Engineer: One arginine stands on a strand among the leucines and prolines of this site, on a bacterial diaminobutyrate--2-oxoglutarate transaminase. The target sequence is MAAGLATLRFIKEQELPERARLLGERLQHRLDALADRQDCIGDVRGLGLMVGVEIVDGREQPDRLGHIPASPRLAAQIQQECLKCGLILEVGGRHSSVIRFLPPLIITEEQVDEIIDRFSEAVQAAREALSC

The starting design, an 82-residue minibinder, is SRFLEEQGEELYALADEILEALPPDEAERVFVEVIQLFNDEIYEYLGNDIFPITDEAPEAYRIRNEVIDYFEDKLDYKRRHQ

Predicted complex (target, then binder):
């Protein structure tokens, strides 16, 4: 398989780190704004286009270290709602509560915005489904 | 499938090599680049459809997710024990 050589050529021919950084920053910025409006969205973290969002129980108070409990049940419901609208996201992390965004490098700014619009709708639908 | 199992084994091996060879912050950057390339191959297979009607590559997404969990657990351990 020539994946290694093709990978090197692709990296050298494009500004992969910079494109991923800029689009990832847009994605994270949009997720941070959503987190301000949805208390079930905790930490937003990422590097490049690999961005994770922890889903928490927004009705709980932070513990002594400032942590709000993870909500794997809500994370799973959000994933289901995303799939219904054509958004394939995975759930991971130690508590099965981190939703991962991994769009392809060729994604456009408009498509990043569409991802967030669909995710936002899925979050709302999931919260309604679980009455939380 | 046998092809996807081999790809998964290669990703786990790359994750281990990255963790052994590099300090945590650099290991994370390199790992993210590797995962981005694997992910781009998945999307190329799907015709670069960002919003597919159905999940046509569920095993590839699952393998990717499992390797990421593995890497993050190991990276976290390394950061806490340096």

How do they fit together?

Analyst: Every structure and outcome here is computed, with no binding measured. That arginine, target R100, pairs with D69 and E72 on the binder's third helix. The second helix lies along target L102 to I106, and the loop between these helices places F51 against target I115 and R118.

Engineer: What does N39V/I53V/D76E do?

Analyst: The modelled interface improves, making this the running best. On the second helix, N39 hydrogen-bonds to the backbone of target L102 and P103, whereas valine packs against L102 and P104. V53 makes no steady contact, and E76 only grazes target R94, losing a salt bridge. The pose also shifts, bringing binder I18, L22 and V30 onto target L8 and K12, so no single swap earns the credit.

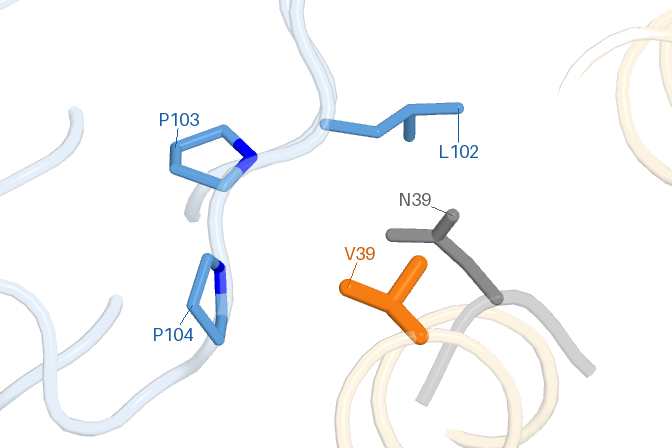
N39V beside target L102, P103 and P104, with the old side chain gray, the new one orange and the target blue. These views use one predicted model apiece and draw its polar contacts as dashes; only those that persist from model to model count as bonds in the text.

Engineer: And L37E/D40S/I50P on top of that?

Analyst: Predicted affinity decreases sharply. D40 hydrogen-bonds to the backbone of target L105, a contact the shorter serine loses. E37 gives up a faint touch on target I11, while the loop proline leaves target P104 and only brushes Q111.

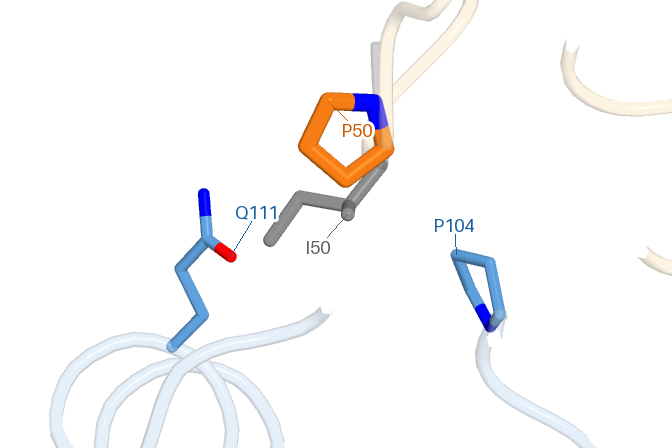
I50P with target P104 and Q111.

Engineer: What about E20A/L37E/D40S?

Analyst: It underperforms in silico, though less severely. Binder position 20 has no steady contact either way, and the L105 hydrogen bond disappears again. That implicates the shared pair, perhaps through serine's short reach or a charge beside hydrophobic target I11.

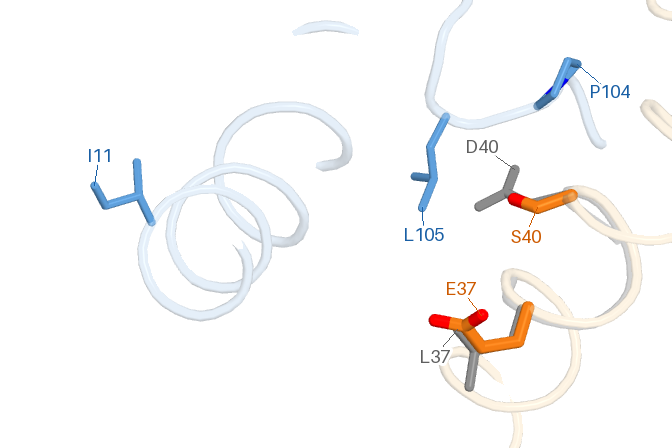
D40S and L37E with target I11, P104 and L105.

Engineer: How does Q36W/V39H/P52L fare?

Analyst: It is predicted to be highly damaging, and no reliable pose emerges. In the running best, Q36 lies against target L49 and hydrogen-bonds to the P103 backbone, with V39 on the same helix face. Two bulky rings may not fit there, though the loop swap could also contribute.

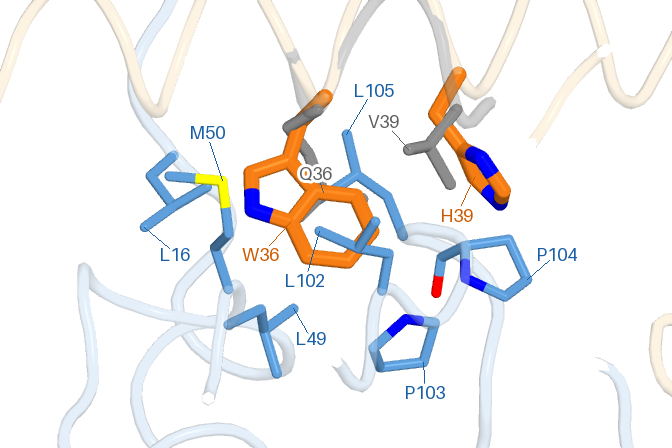
Q36W and V39H amid target L49, M50 and L102 to L105.

Engineer: And R29E/Q36E/V39N?

Analyst: The modelled interaction gets weaker. E29 packs on target L47 and N39 regains its backbone bonds, but E36 trades the P103 hydrogen bond for one to target L49. Glutamate lacks glutamine's amide donor, which may explain the exchange. Binder contacts with target K12 also go.

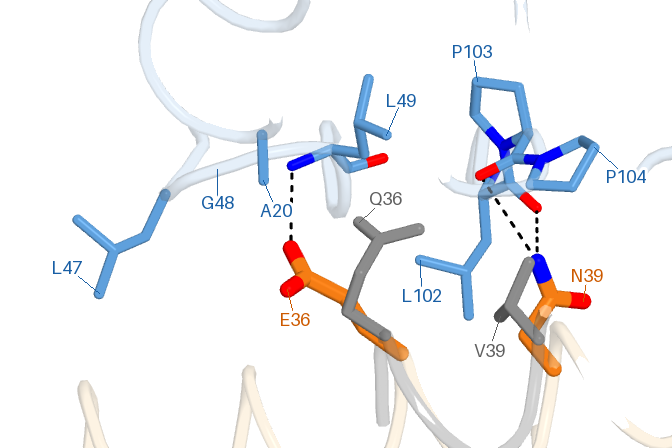
Q36E and V39N near target L49, L102 and P103.

Engineer: What happens with E10H/E17D/I68V?

Analyst: These swaps are predicted to be tolerated, and the running best stays. The first-helix swaps lose contacts with target M1, A2 and L8, which therefore look dispensable. The smaller V68 lets go of target L102 but keeps M50 and R100.

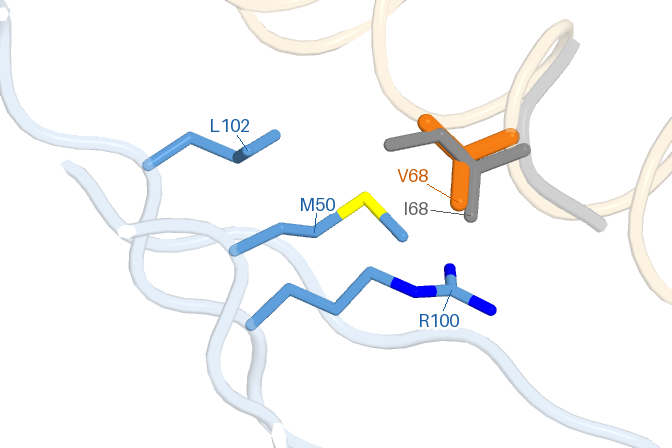
I68V with target M50, R100 and L102.

Engineer: And I18L/V30R/D69T?

Analyst: The modelled interface deteriorates badly. L18 loses target L8, and R30 sets a positive charge near target K12, where valine packs comfortably. Neutral T69 reduces the R100 salt bridge to a hydrogen bond and loses the target G93 backbone. Either electrostatic change could be costly.

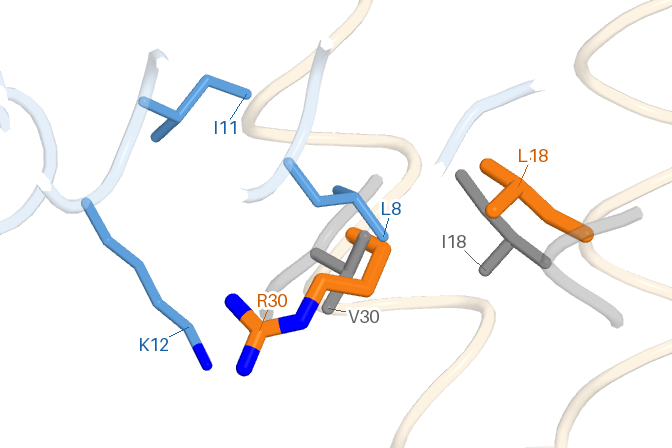
V30R and I18L with target L8, I11 and K12.

Engineer: What comes of L14I/F51Y/E72P?

Analyst: A large drop in predicted affinity, with no trustworthy pose. Binder L14 normally touches target A3, while F51 nestles among target G86, L87, E114, I115 and R118, where a hydroxyl might not fit. Proline at 72 removes an R100 partner and could also disrupt the third helix.

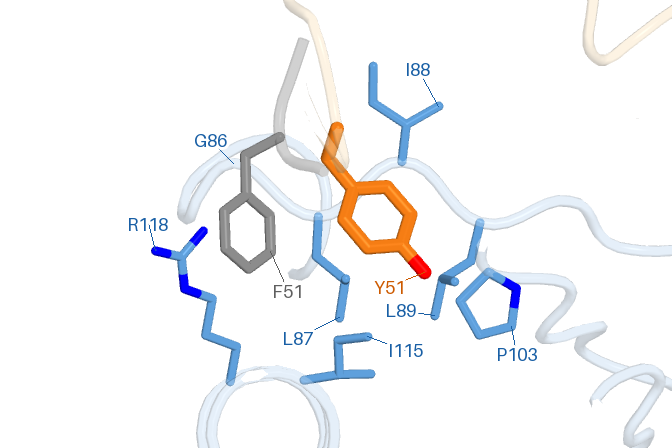
F51Y among target G86, L87, I115 and R118.

Engineer: How about R29M/E33P/Y43W?

Analyst: This variant underperforms heavily in silico. W43 keeps tyrosine's contacts with target P104 and I106, and M29 loses only a slight touch on L47. P33, however, drops glutamate's packing on target E15 and L16 and its backbone hydrogen bond. A proline within the helix is the likeliest cause.

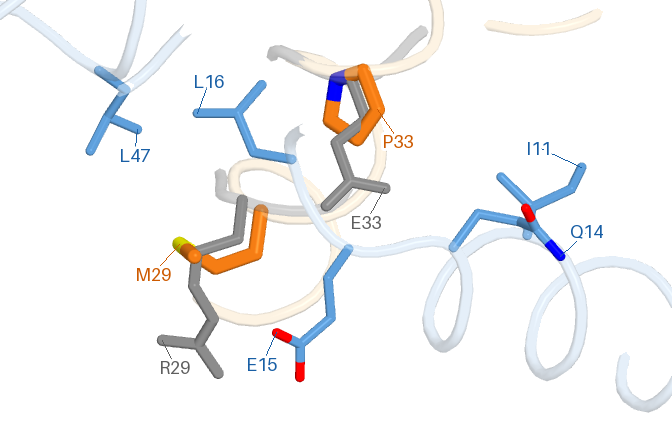
E33P and R29M with target E15, L16 and L47.

Engineer: And Y43I/F51K/R62H?

Analyst: The modelled interface deteriorates greatly, and the binder cannot be placed with confidence. R62 hardly meets the target, but the other swaps remove two well-packed aromatic rings. Lysine at 51 would also bring a positive charge near target R118.

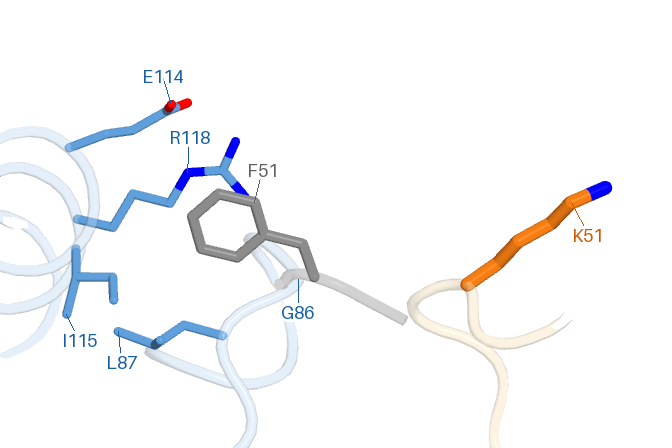
F51K, overlaid on the earlier design's pose, with target L87, E114, I115 and R118.

Engineer: What does R2E/V39N/P58L give?

Analyst: Predicted affinity is essentially unchanged, so nothing is adopted. Binder position 2 stays out of contact, and L58 rests on target I88 as proline does. N39 swaps P104 packing for its original backbone bonds, suggesting that either residue serves and that valine alone doesn't explain the earlier gain.

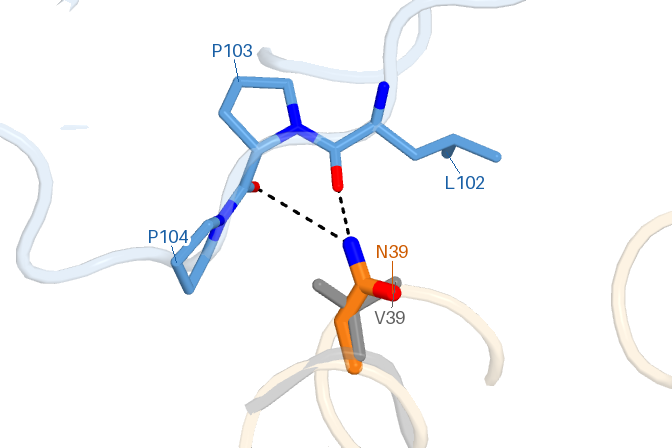
V39N with target L102, P103 and P104.

Engineer: And R64M/I68M/E76M?

Analyst: The modelled interaction holds about level, leaving the running best in place. M64 covers target L102 as arginine does, M68 keeps R100 and L102 but loses M50, and M76 lies along target R94. These third-helix positions seem to need packing more than charge.

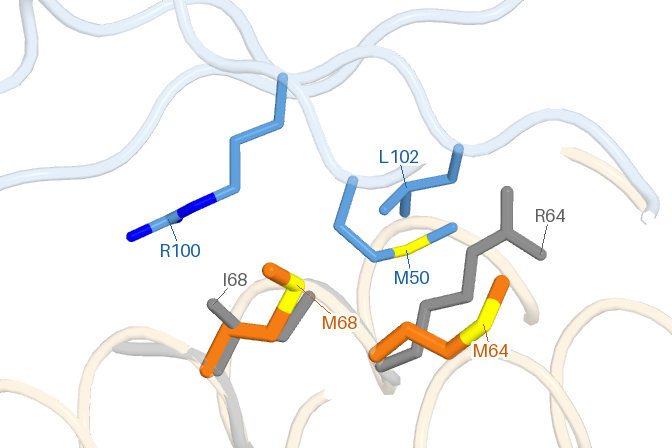
I68M and R64M with target M50, R100 and L102.

Engineer: What about L14G/E28D/Y61N?

Analyst: The combination is predicted to be severely damaging. Y61 spans target I88 and E90, while asparagine keeps I88 and bonds to the L89 backbone but loses E90. Glycine gives up target A3 and may loosen the first helix. Position 28 only skims target L47 either way.

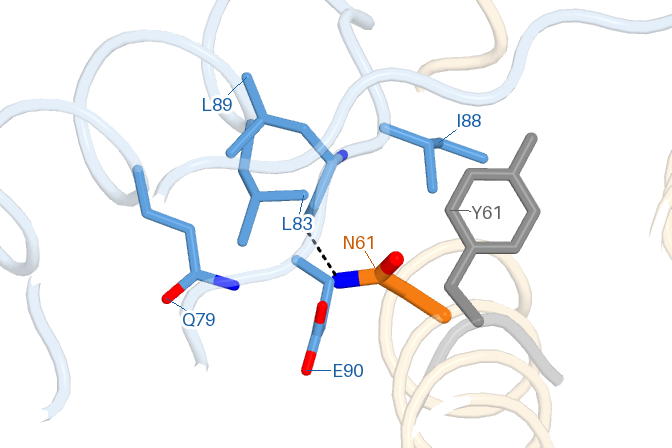
Y61N with target I88, L89 and E90.

Engineer: How does V30A/F51M/D69N do?

Analyst: The modelled interaction gets much weaker. M51 retains target G86 and R118 but loses L87, E114 and I115. N69 still hydrogen-bonds to target G93 and R100, without the charge pairing, and A30 falls short of target K12. Three contact patches thin out together.

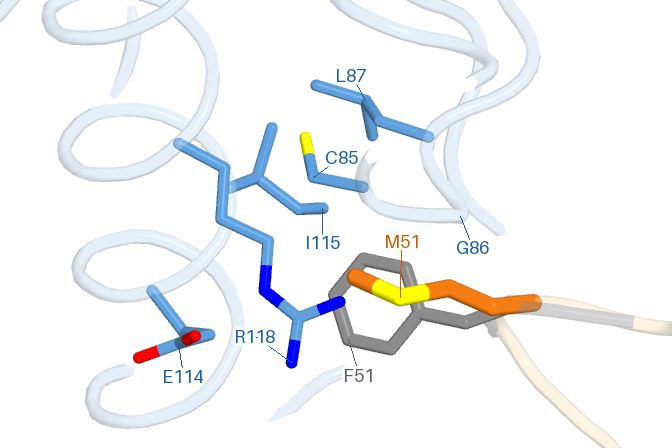
F51M with target G86, L87, E114, I115 and R118.

Engineer: And E10F/V34M/A57L?

Analyst: Predicted affinity decreases. F10 leaves target M1 and A2 and just grazes T7, M34 keeps valine's contact with target I11, and L57 packs more fully on target I88. The contacts don't readily explain the decline.

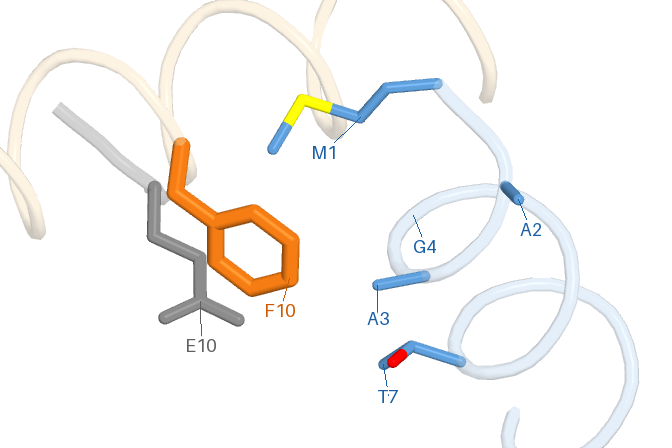
E10F near target M1, A2 and T7.

Engineer: What happens with E10L/L14N/F51M?

Analyst: It underperforms by a wide margin in silico. Both first-helix swaps lose their contacts at the start of the target chain, and M51 again misses target L87, E114 and I115. Methionine probably cannot fill the space as a flat ring does, although position 14 is also suspect.

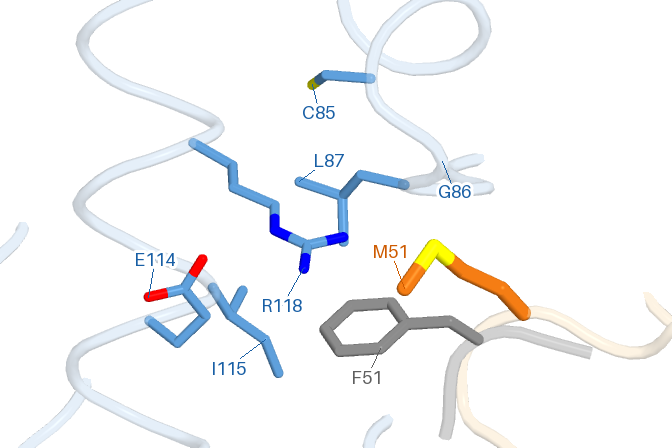
F51M among target L87, E114, I115 and R118.

Engineer: And E33D/I35A/D40I?

Analyst: The modelled interface deteriorates. The shorter D33 no longer reaches target E15 or L16. I40 packs on target L105 but cannot make aspartate's hydrogen bond, which binder Q36 picks up while leaving target L49. Position 35 makes only marginal contact either way.

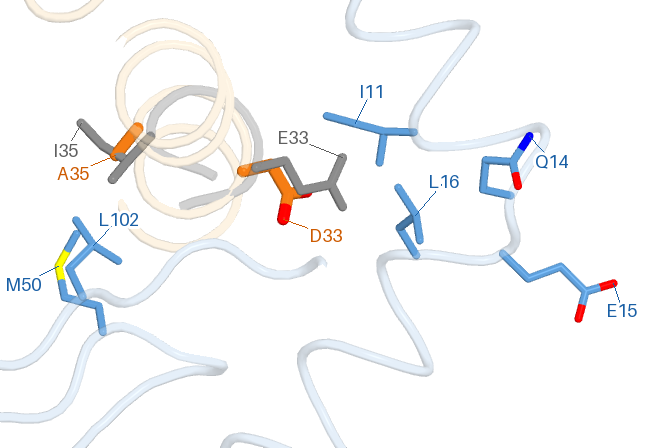
E33D and I35A with target E15, L16, M50 and L102.

Engineer: What about E33Q/I50P/P58L?

Analyst: It outperforms the running best in silico and replaces it. Q33 packs on target I11 and L16, giving up the backbone bond but removing a negative charge beside target E15. P50 keeps target Q111 and loses P104, while L58 stays on I88. Binder F51 also gains Q111, and V53 takes over its G86 contact. No swap is isolated, but proline at 50 now looks an unlikely sole cause of the earlier steep drop.

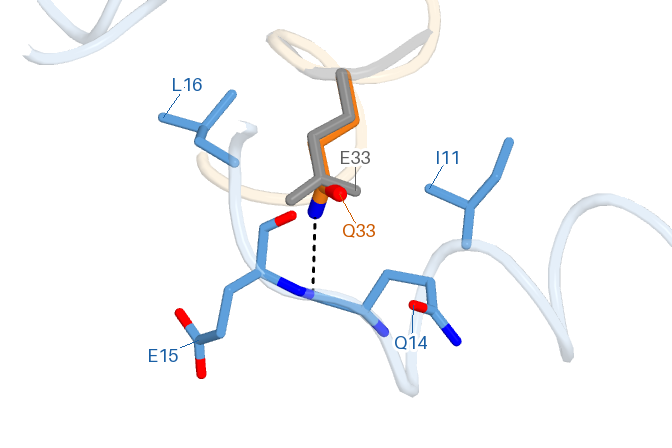
E33Q with target I11, E15 and L16.

Engineer: Which design is best overall?

Analyst: The one carrying E33Q/N39V/I50P/I53V/P58L/D76E, which has a confidently modelled interface and outperforms the start in silico: SRFLEEQGEELYALADEILEALPPDEAERVFVQVIQLFVDEIYEYLGNDPFPVTDEALEAYRIRNEVIDYFEDKLEYKRRHQ

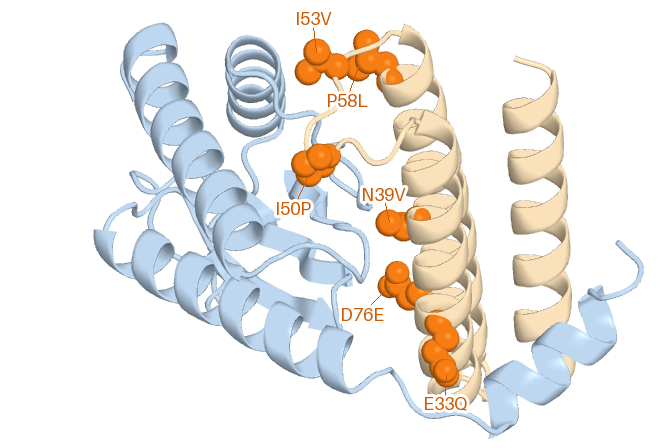
The final complex, with the target pale blue, the binder pale orange and side chains that differ from the start as orange spheres.

Engineer: So what does this target want from a binder?

Analyst: The predictions favor phenylalanine at binder position 51 against target L87, I115 and R118, tyrosine at 61 over I88 and E90, and an aromatic at 43 on P104 and I106. They favor acids at 69 and 72 facing target R100, with Q36 and D40 bonding to the target backbone at P103 and L105. Position 33 suits a long side chain reaching target L16, and 30 and 37 suit hydrophobic ones near K12 and I11. Position 39 accepts valine or asparagine, and 64, 68 and 76 tolerate methionine.

They disfavor prolines at helical positions 33 and 72, bulky rings at 36 and 39, shortened side chains at 33 and 40, and positive charges near target K12 or R118. Since the swaps always come in groups, each preference remains an inference.